Biochemist: An arginine stands out in this site on the arabinose operon regulatory protein, a charged side chain beside a hydrophobic patch.

The target sequence is MIEACQYVTNHLASEVKIEEVARHVCLSPSRLAHLFREQMGVNLLRWREDQRVIRAKLLLQTTQEPIASVGREVGYDDQLYFSRVFRKRVGVSPSDFRRRNQDAHDSLAAQTAWPLARSAIS

The starting minibinder is AEEVERAIAALMPVQYGIKAVVTELERQSRAARAAGDDSLPSRRRDAIIAELHKIQHKGVDILQPLHVLLPFARREDAANN

Modelled complex:
């Protein structure tokens, strides 16, 4: 089961069908679907959407990529659709999520006096 | 589960630190562009920004699998109570 999850997360942005995942882990598609639902509590496509949201949160927290670029990187070509999915799953828009986290972490980074940050300023 | 959580907790501050450096370097790059500064130090700064962007994405690539592993580690811990 871990191997199936790893395969899906390595291919989040692409169209990955259950048959492809099943072939990779040497299971039939119906056995994979059954085991996945039984062990993870959701179907594979719903779980993939969950992983897309997790990666989007990481990108929003740790990079300055535009919101549309974050959405495309995790598999959503339409920024409005991406924002709707993100807000539904996270509770706030992608822009608001980034802004709230950036304020807290900018203060922490300044307090640590990271040597690389100080050298880079000069 | 605790080991996976500790790995995530150790990696995130590094990513935040890199983001802070990139944010400041990009501010300087914008100021240099506005001033018409195309000096060697300014071009070197832009090259450093490009490399740091690559490092940011590698960090996300490392963190994502840890989030995959965490539910399995938590289930194992719950089973062992």
């Amino acid at each position: 089961m871990i191997e199936a999850c790893q395969y899906v997360t390595n291919h989040l942005a692409s169209e990955v069908k259950i048959e492809e995942v099943a072939r990779h882990v040497c299971l039939s598609p119906s056995r994979l679907a059954h085991l996945f639902r039984e062990q993870m509590g959701v179907n594979l496509l719903r779980w993939r959407e969950d992983q897309r949201v997790i990666r989007a949160k990481l990108l929003l927290q740790t990079t300055q990529e535009p919101i549309a670029s974050v959405g495309r990187e995790v598999g959503y070509d339409d920024q409005l659709y991406f924002s709707r999915v993100f807000r539904k799953r996270v509770g706030v828009s992608p822009s608001d999520f980034r802004r709230r986290n950036q304020d807290a972490h900018d203060s922490l980074a300044a307090q640590t006096a990271w040597p690389l940050a100080r050298s880079a300023i000069s | 589960a605790e080991e996976v959580e500790r790995a995530i907790a150790a990696l995130m501050p590094v990513q935040y630190g890199i983001k802070a450096v990139v944010t400041e370097l990009e501010r300087q790059s914008r100021a240099a562009r506005a001033a018409g500064d195309d000096s060697l130090p300014s071009r070197r700064r832009d090259a450093i920004i490009a490399e740091l962007h690559k490092i940011q994405h590698k960090g996300v690539d490392i963190l994502q699998p840890l989030h995959v592993l965490l539910p399995f580690a938590r289930r194992e811990d719950a089973a062992n109570n």

Structural biologist: Two binder helices face that site. All structures and binding changes here are computed predictions, not measurements.

Biochemist: What does Q64K/F72M do to the binder?

Structural biologist: It makes a far poorer predicted binder. In helix 2, Q64 originally hydrogen-bonds to target Q51 and the R55 backbone, while F72 rests against target M1, I2, C5 and M40. The variant cannot be placed reliably, so repulsion between lysine and target R55 is only a possibility.

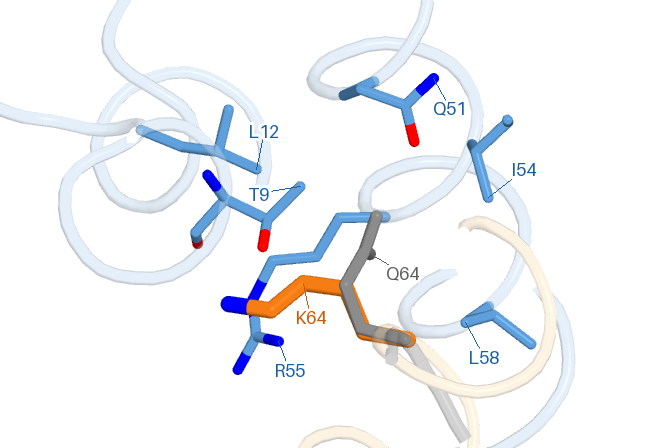
Q64K is overlaid on the earlier pose near target Q51 and R55, with the old side chain gray, the new one orange and the target blue. Here and below, any dashes link polar atoms that lie close in one sampled model; the discussion ignores those that don't recur across predictions.

Biochemist: And L11I/F72L/N81Q?

Structural biologist: Predicted binding is about the same, so the start remains the working design. Binder positions 11 and 81 make no lasting contact either way. L72 keeps only target M40, suggesting that the ring's wider reach is not essential.

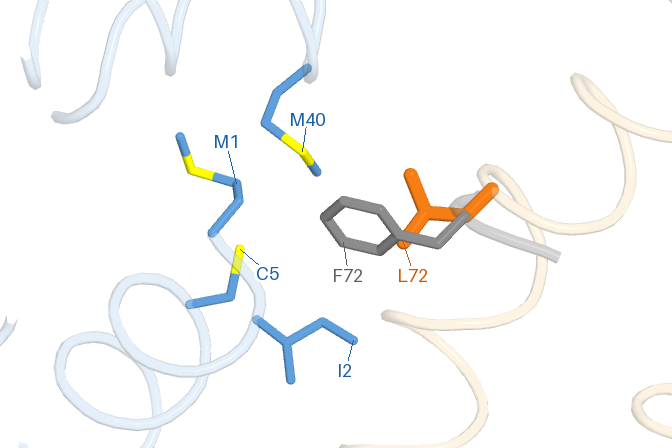
F72L is shown with target M1, I2, C5 and M40.

Biochemist: How does Y16F/Q56E fare?

Structural biologist: It is a poorer predicted binder, with no dependable placement. Y16, in helix 1, lies against target Q61 and H105 and hydrogen-bonds to Q61; phenylalanine lacks its hydroxyl. Q56, in helix 2, bonds to the target's T62 backbone, and glutamate lacks its amide donor. Either loss could matter.

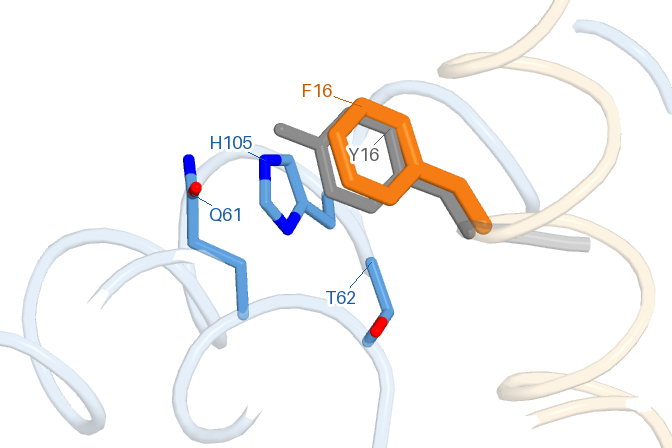
Y16F appears beside target Q61, T62 and H105.

Biochemist: What about M12L/Y16R/R75I?

Structural biologist: That is a much poorer predicted binder. M12 only grazes the target, but the other mutations remove Y16's ring and R75's hydrogen bond to the target's Q39 backbone. The new arrangement is uncertain, and the effects cannot be separated.

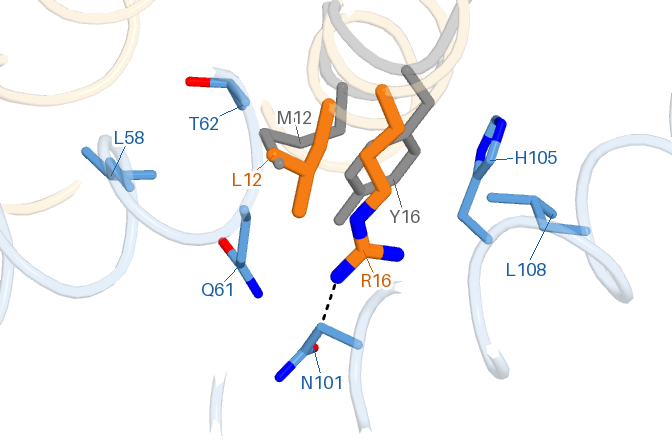
Y16R and M12L are shown with target L58, Q61, T62 and H105.

Biochemist: And Q56L/Q64R?

Structural biologist: Again a far poorer predicted binder, without a trustworthy pose. Both original glutamines hydrogen-bond to the target's backbone. Leucine's side chain cannot do that, and arginine may bring unwelcome charge toward target R55.

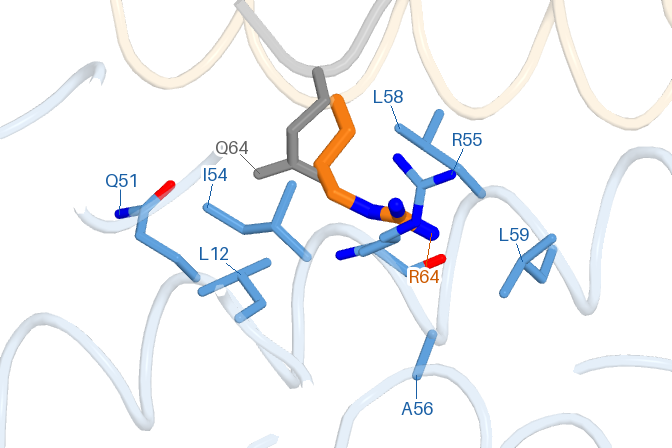
Q64R is overlaid on the earlier pose near target Q51, I54 and R55.

Biochemist: What comes of T23D/H67Y/P71E?

Structural biologist: A better predicted binder, which becomes the working design. D23 keeps the hydrogen bond to target Q64, and Y67 covers target I54 and L58 as histidine does. Where P71 makes no stable contact, E71 lies against target M40 and hydrogen-bonds to W47, whose ring NH suits a carboxylate. Binder R75 also gains contact with target M40, though K19 loses its bond to the target's Q61 backbone. The new contacts and the removal of a helical proline plausibly help, but no mutation is isolated.

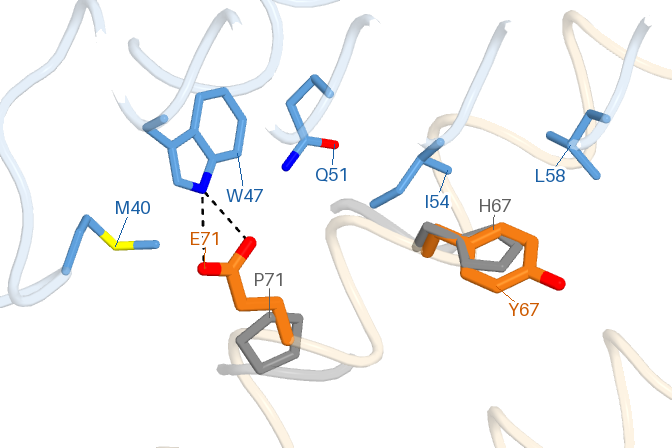
H67Y and P71E appear with target M40, W47, I54 and L58.

Biochemist: On that background, what does Q15N/Q56L do?

Structural biologist: It gives a far poorer predicted binder. Position 15 still touches target T62. L56 stays against target T63 but loses glutamine's hydrogen bonds to the T62 backbone and target Q64, suggesting that this stretch needs a polar partner as well as packing.

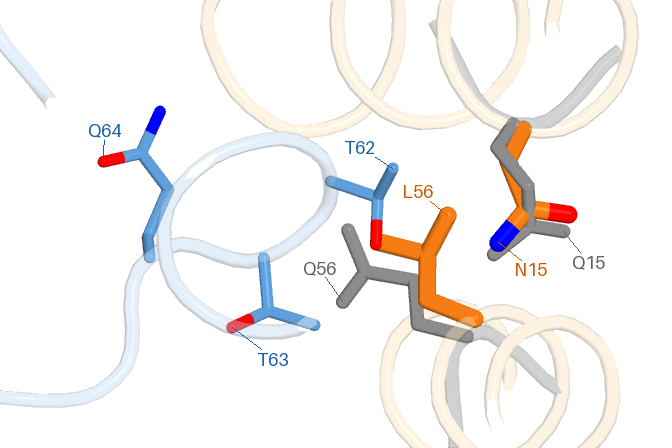
Q56L and Q15N are shown with target T62, T63 and Q64.

Biochemist: How about Y16A/F72I?

Structural biologist: This variant is a poorer predicted binder. A16 keeps some contact with target H105 but loses Q61, while I72 reaches only target M40. Leucine at 72 has the same reduced reach without an evident penalty, so I suspect the missing tyrosine, although isoleucine also suits helices less well.

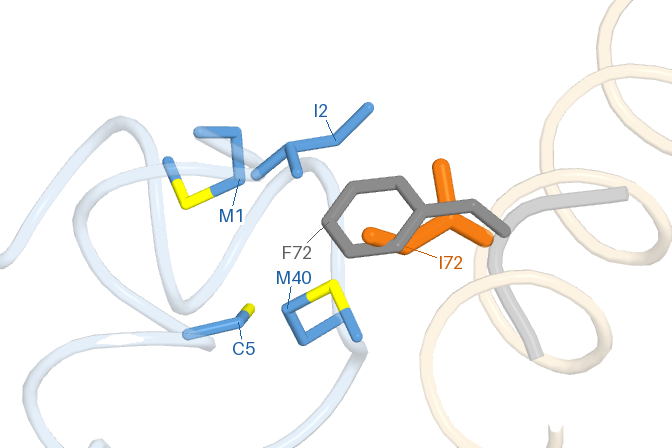
F72I appears with target M1, I2, C5 and M40.

Biochemist: And V14A/V22A/Q56R?

Structural biologist: The result is a much poorer predicted binder. Position 14 stays out of contact. R56 preserves the contacts with target T62 and T63, but target Q64 loses both its hydrogen bond from position 56 and its packing against binder V22, which may explain the drop.

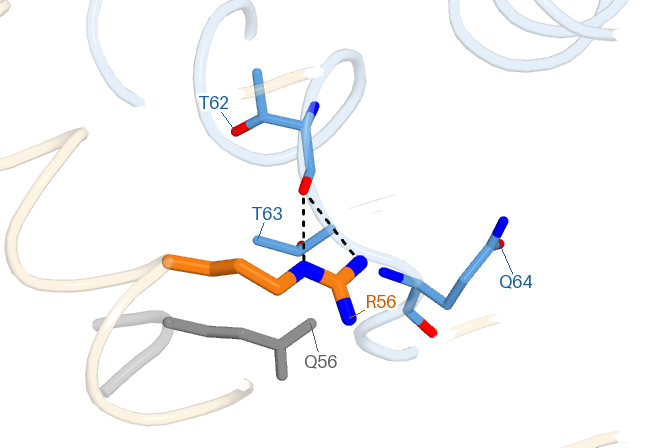
Q56R is shown beside target T62, T63 and Q64.

Biochemist: What happens with D61R/E71Y?

Structural biologist: It is a far poorer predicted binder. Binder D61 forms a salt bridge with target R55, whereas R61 puts two positive charges together. Y71 stays on target M40 and bonds to its backbone, but gives up the W47 hydrogen bond. Both changes could contribute.

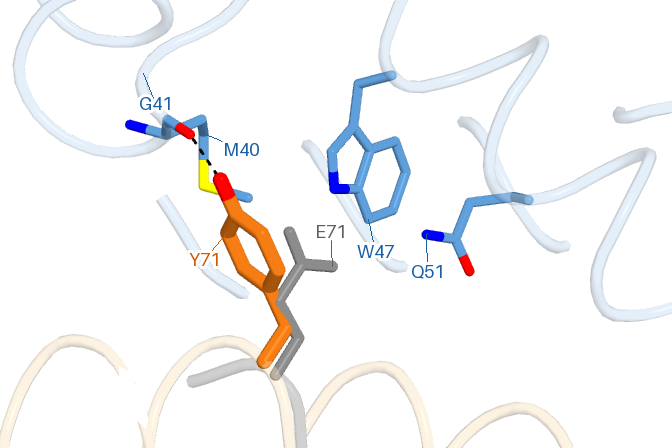
E71Y appears with target M40, G41, W47 and Q51.

Biochemist: And M12T/H53Y?

Structural biologist: That pair makes a poorer predicted binder. T12 loses methionine's faint contacts with target L58, Q61 and T62, and position 53 merely brushes target Q64 either way. Binder Y67 also slips off target I54, so the cost may be indirect.

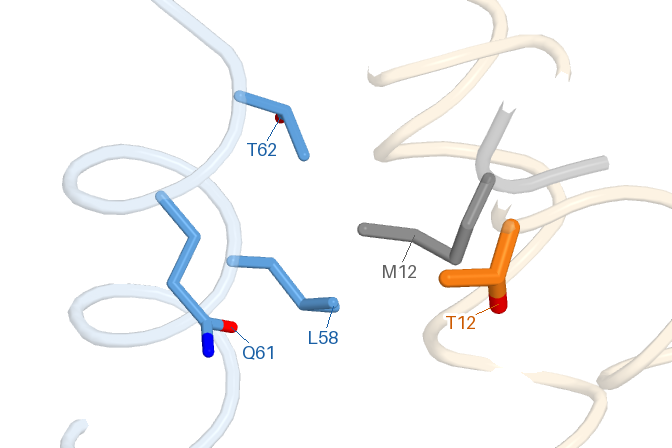
M12T is shown near target L58, Q61 and T62.

Biochemist: Where does V14I/K19R/V60A land?

Structural biologist: As a far poorer predicted binder. Position 14 remains away from the target, and R19 keeps target T62 while exchanging a hydrogen bond to Q102 for one to the Q61 backbone. Binder V60 nestles against target R55, L58 and L59, whereas alanine offers only a backbone hydrogen bond to R55. Underfilling that patch is a likely cost.

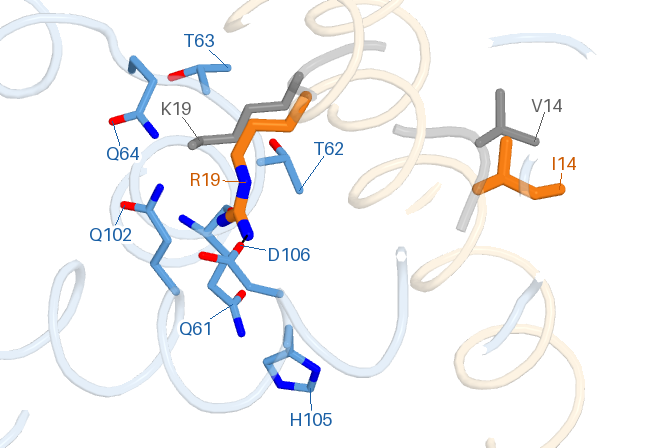
K19R and V14I appear with target Q61, T62 and Q102.

Biochemist: What about M12F/K19L/V68S?

Structural biologist: Another much poorer predicted binder, and its placement is unresolved. Leucine cannot make K19's hydrogen bond to target Q102, serine removes the nonpolar surface V68 presents to target W47, and F12 adds bulk near the interface. Which matters most is unclear.

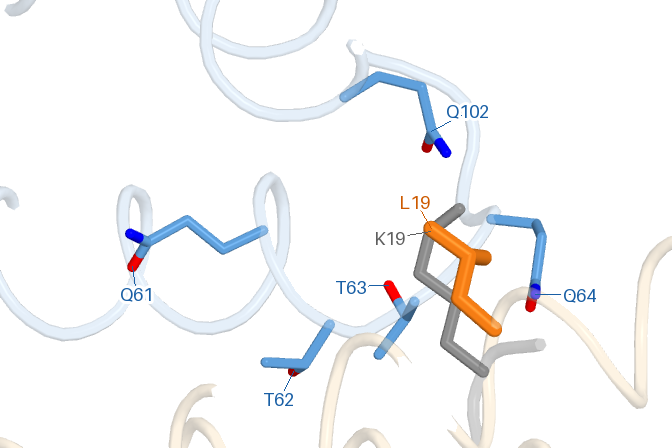
K19L is overlaid on the earlier pose near target T62, Q64 and Q102.

Biochemist: And M12E/D61L/F72Y?

Structural biologist: It comes out a poorer predicted binder. E12 makes no lasting contact, L61 forfeits the salt bridge to target R55, and Y72 loses target C5. Binder V60 and Y67 also lose their packing against target R55 and I54, respectively. Gains elsewhere, including a hydrogen bond from Q15 to target T62, apparently do not compensate.

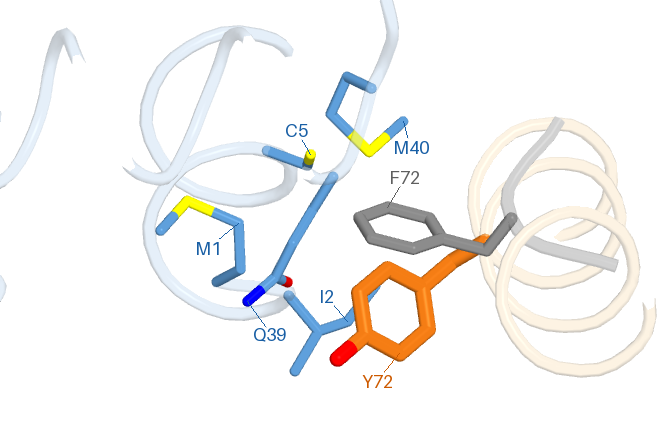
F72Y is shown with target M1, I2, C5 and M40.

Biochemist: How does G17F/I18F/H53Y do?

Structural biologist: It is a far poorer predicted binder that finds no reliable pose. G17 and I18 have no regular target contact and H53 has very little, so contacts do not explain this. Two added rings in helix 1 might disturb the binder's own fold.

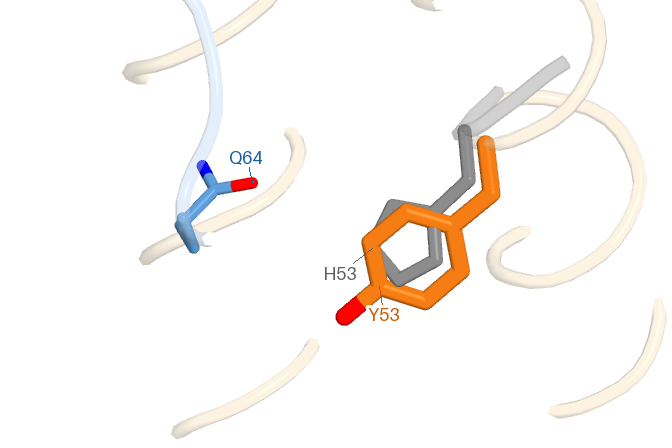
H53Y is overlaid on the earlier pose beside target Q64.

Biochemist: And G17E/Q56K?

Structural biologist: Also a far poorer predicted binder, with uncertain geometry. G17 lies outside the contact surface, while Q56 engages target T62, T63 and Q64. Lysine can donate hydrogen bonds but cannot accept them, so it may be a poor substitute for the amide.

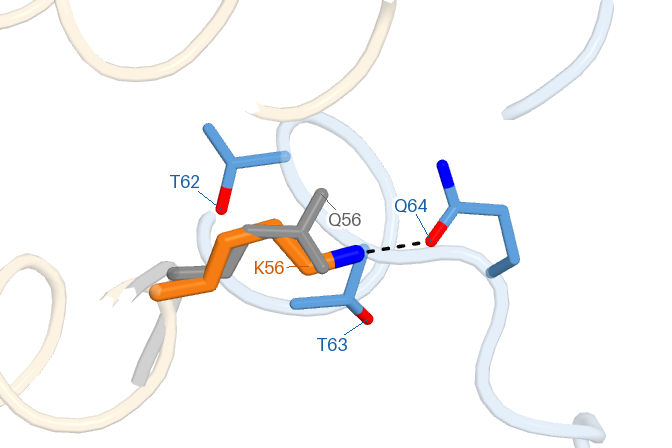
Q56K appears with target T62, T63 and Q64.

Biochemist: What does P13E/D61N give?

Structural biologist: A better predicted binder, and both mutations enter the working design. E13 replaces a proline in helix 1 and just reaches target W114, while neighbouring M12 settles against target Q61 and T62. N61 trades the salt bridge with target R55 for a hydrogen bond. A neutral polar partner therefore seems sufficient there, though the gain could come from helix 1.

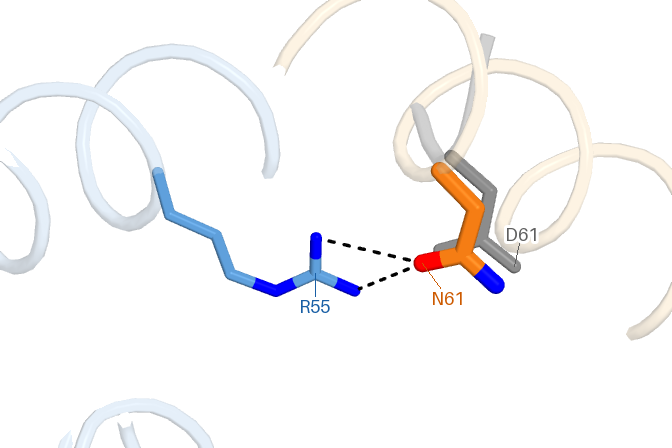
D61N is shown with target R55.

Biochemist: And K19V/P65D?

Structural biologist: This too is a better predicted binder and becomes the working design. V19 gives up lysine's contacts with target Q61 and Q102, keeps T62, and bonds through its backbone to target Q64. D65 grazes target T9, where proline has no steady contact. Removing that proline may favor helix 2, but the pair shares the credit.

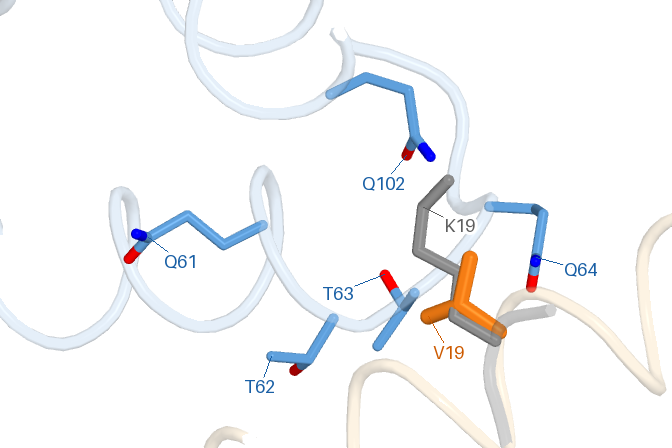
K19V appears with target Q61, T62, Q64 and Q102.

Biochemist: What about E13R/L69M?

Structural biologist: It is about as good a predicted binder, and the working design stays. E13 by now rests against target W114; arginine loses that contact, and M69 loses leucine's slight touch on target I2. Neither contact seems decisive.

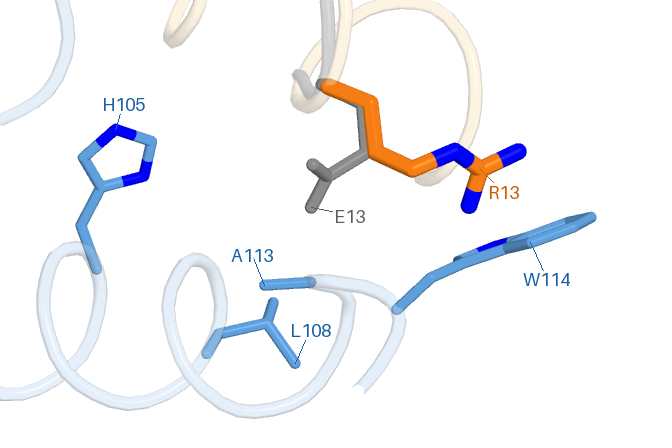
E13R is shown near target H105, L108 and W114.

Biochemist: Which design is best overall?

Structural biologist: The one carrying P13E/K19V/T23D/D61N/P65D/H67Y/P71E, a far better predicted binder than the start, with a confidently modelled interface.

Its sequence is AEEVERAIAALMEVQYGIVAVVDELERQSRAARAAGDDSLPSRRRDAIIAELHKIQHKGVNILQDLYVLLEFARREDAANN

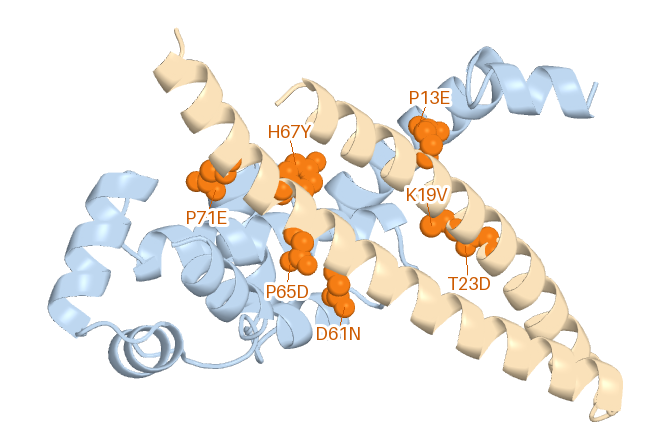
The final complex shows the target in pale blue and the binder in pale orange, with side chains that differ from the start as orange spheres.

Biochemist: So what does this target want from a binder?

Structural biologist: The predictions favor nonpolar packing along helix 2: V60 against target L58 and L59, Y67 over I54 and L58, V68 against W47, and phenylalanine or leucine at 72 against M40. They pair that with polar partners: binder Q56 for target T62 to Q64, binder N61 and Q64 for target R55, and E71 for target W47. In helix 1, they favor Y16 against target Q61 and H105, with V19, V22 and D23 around target T62 and Q64.

They disfavor variants that replace Q56 or Y16, shrink V60, or put positive charge at binder 61 or 64 near target R55. Every predicted improvement also removes a proline from a helix. Because the mutations come in groups, each of these preferences remains an inference.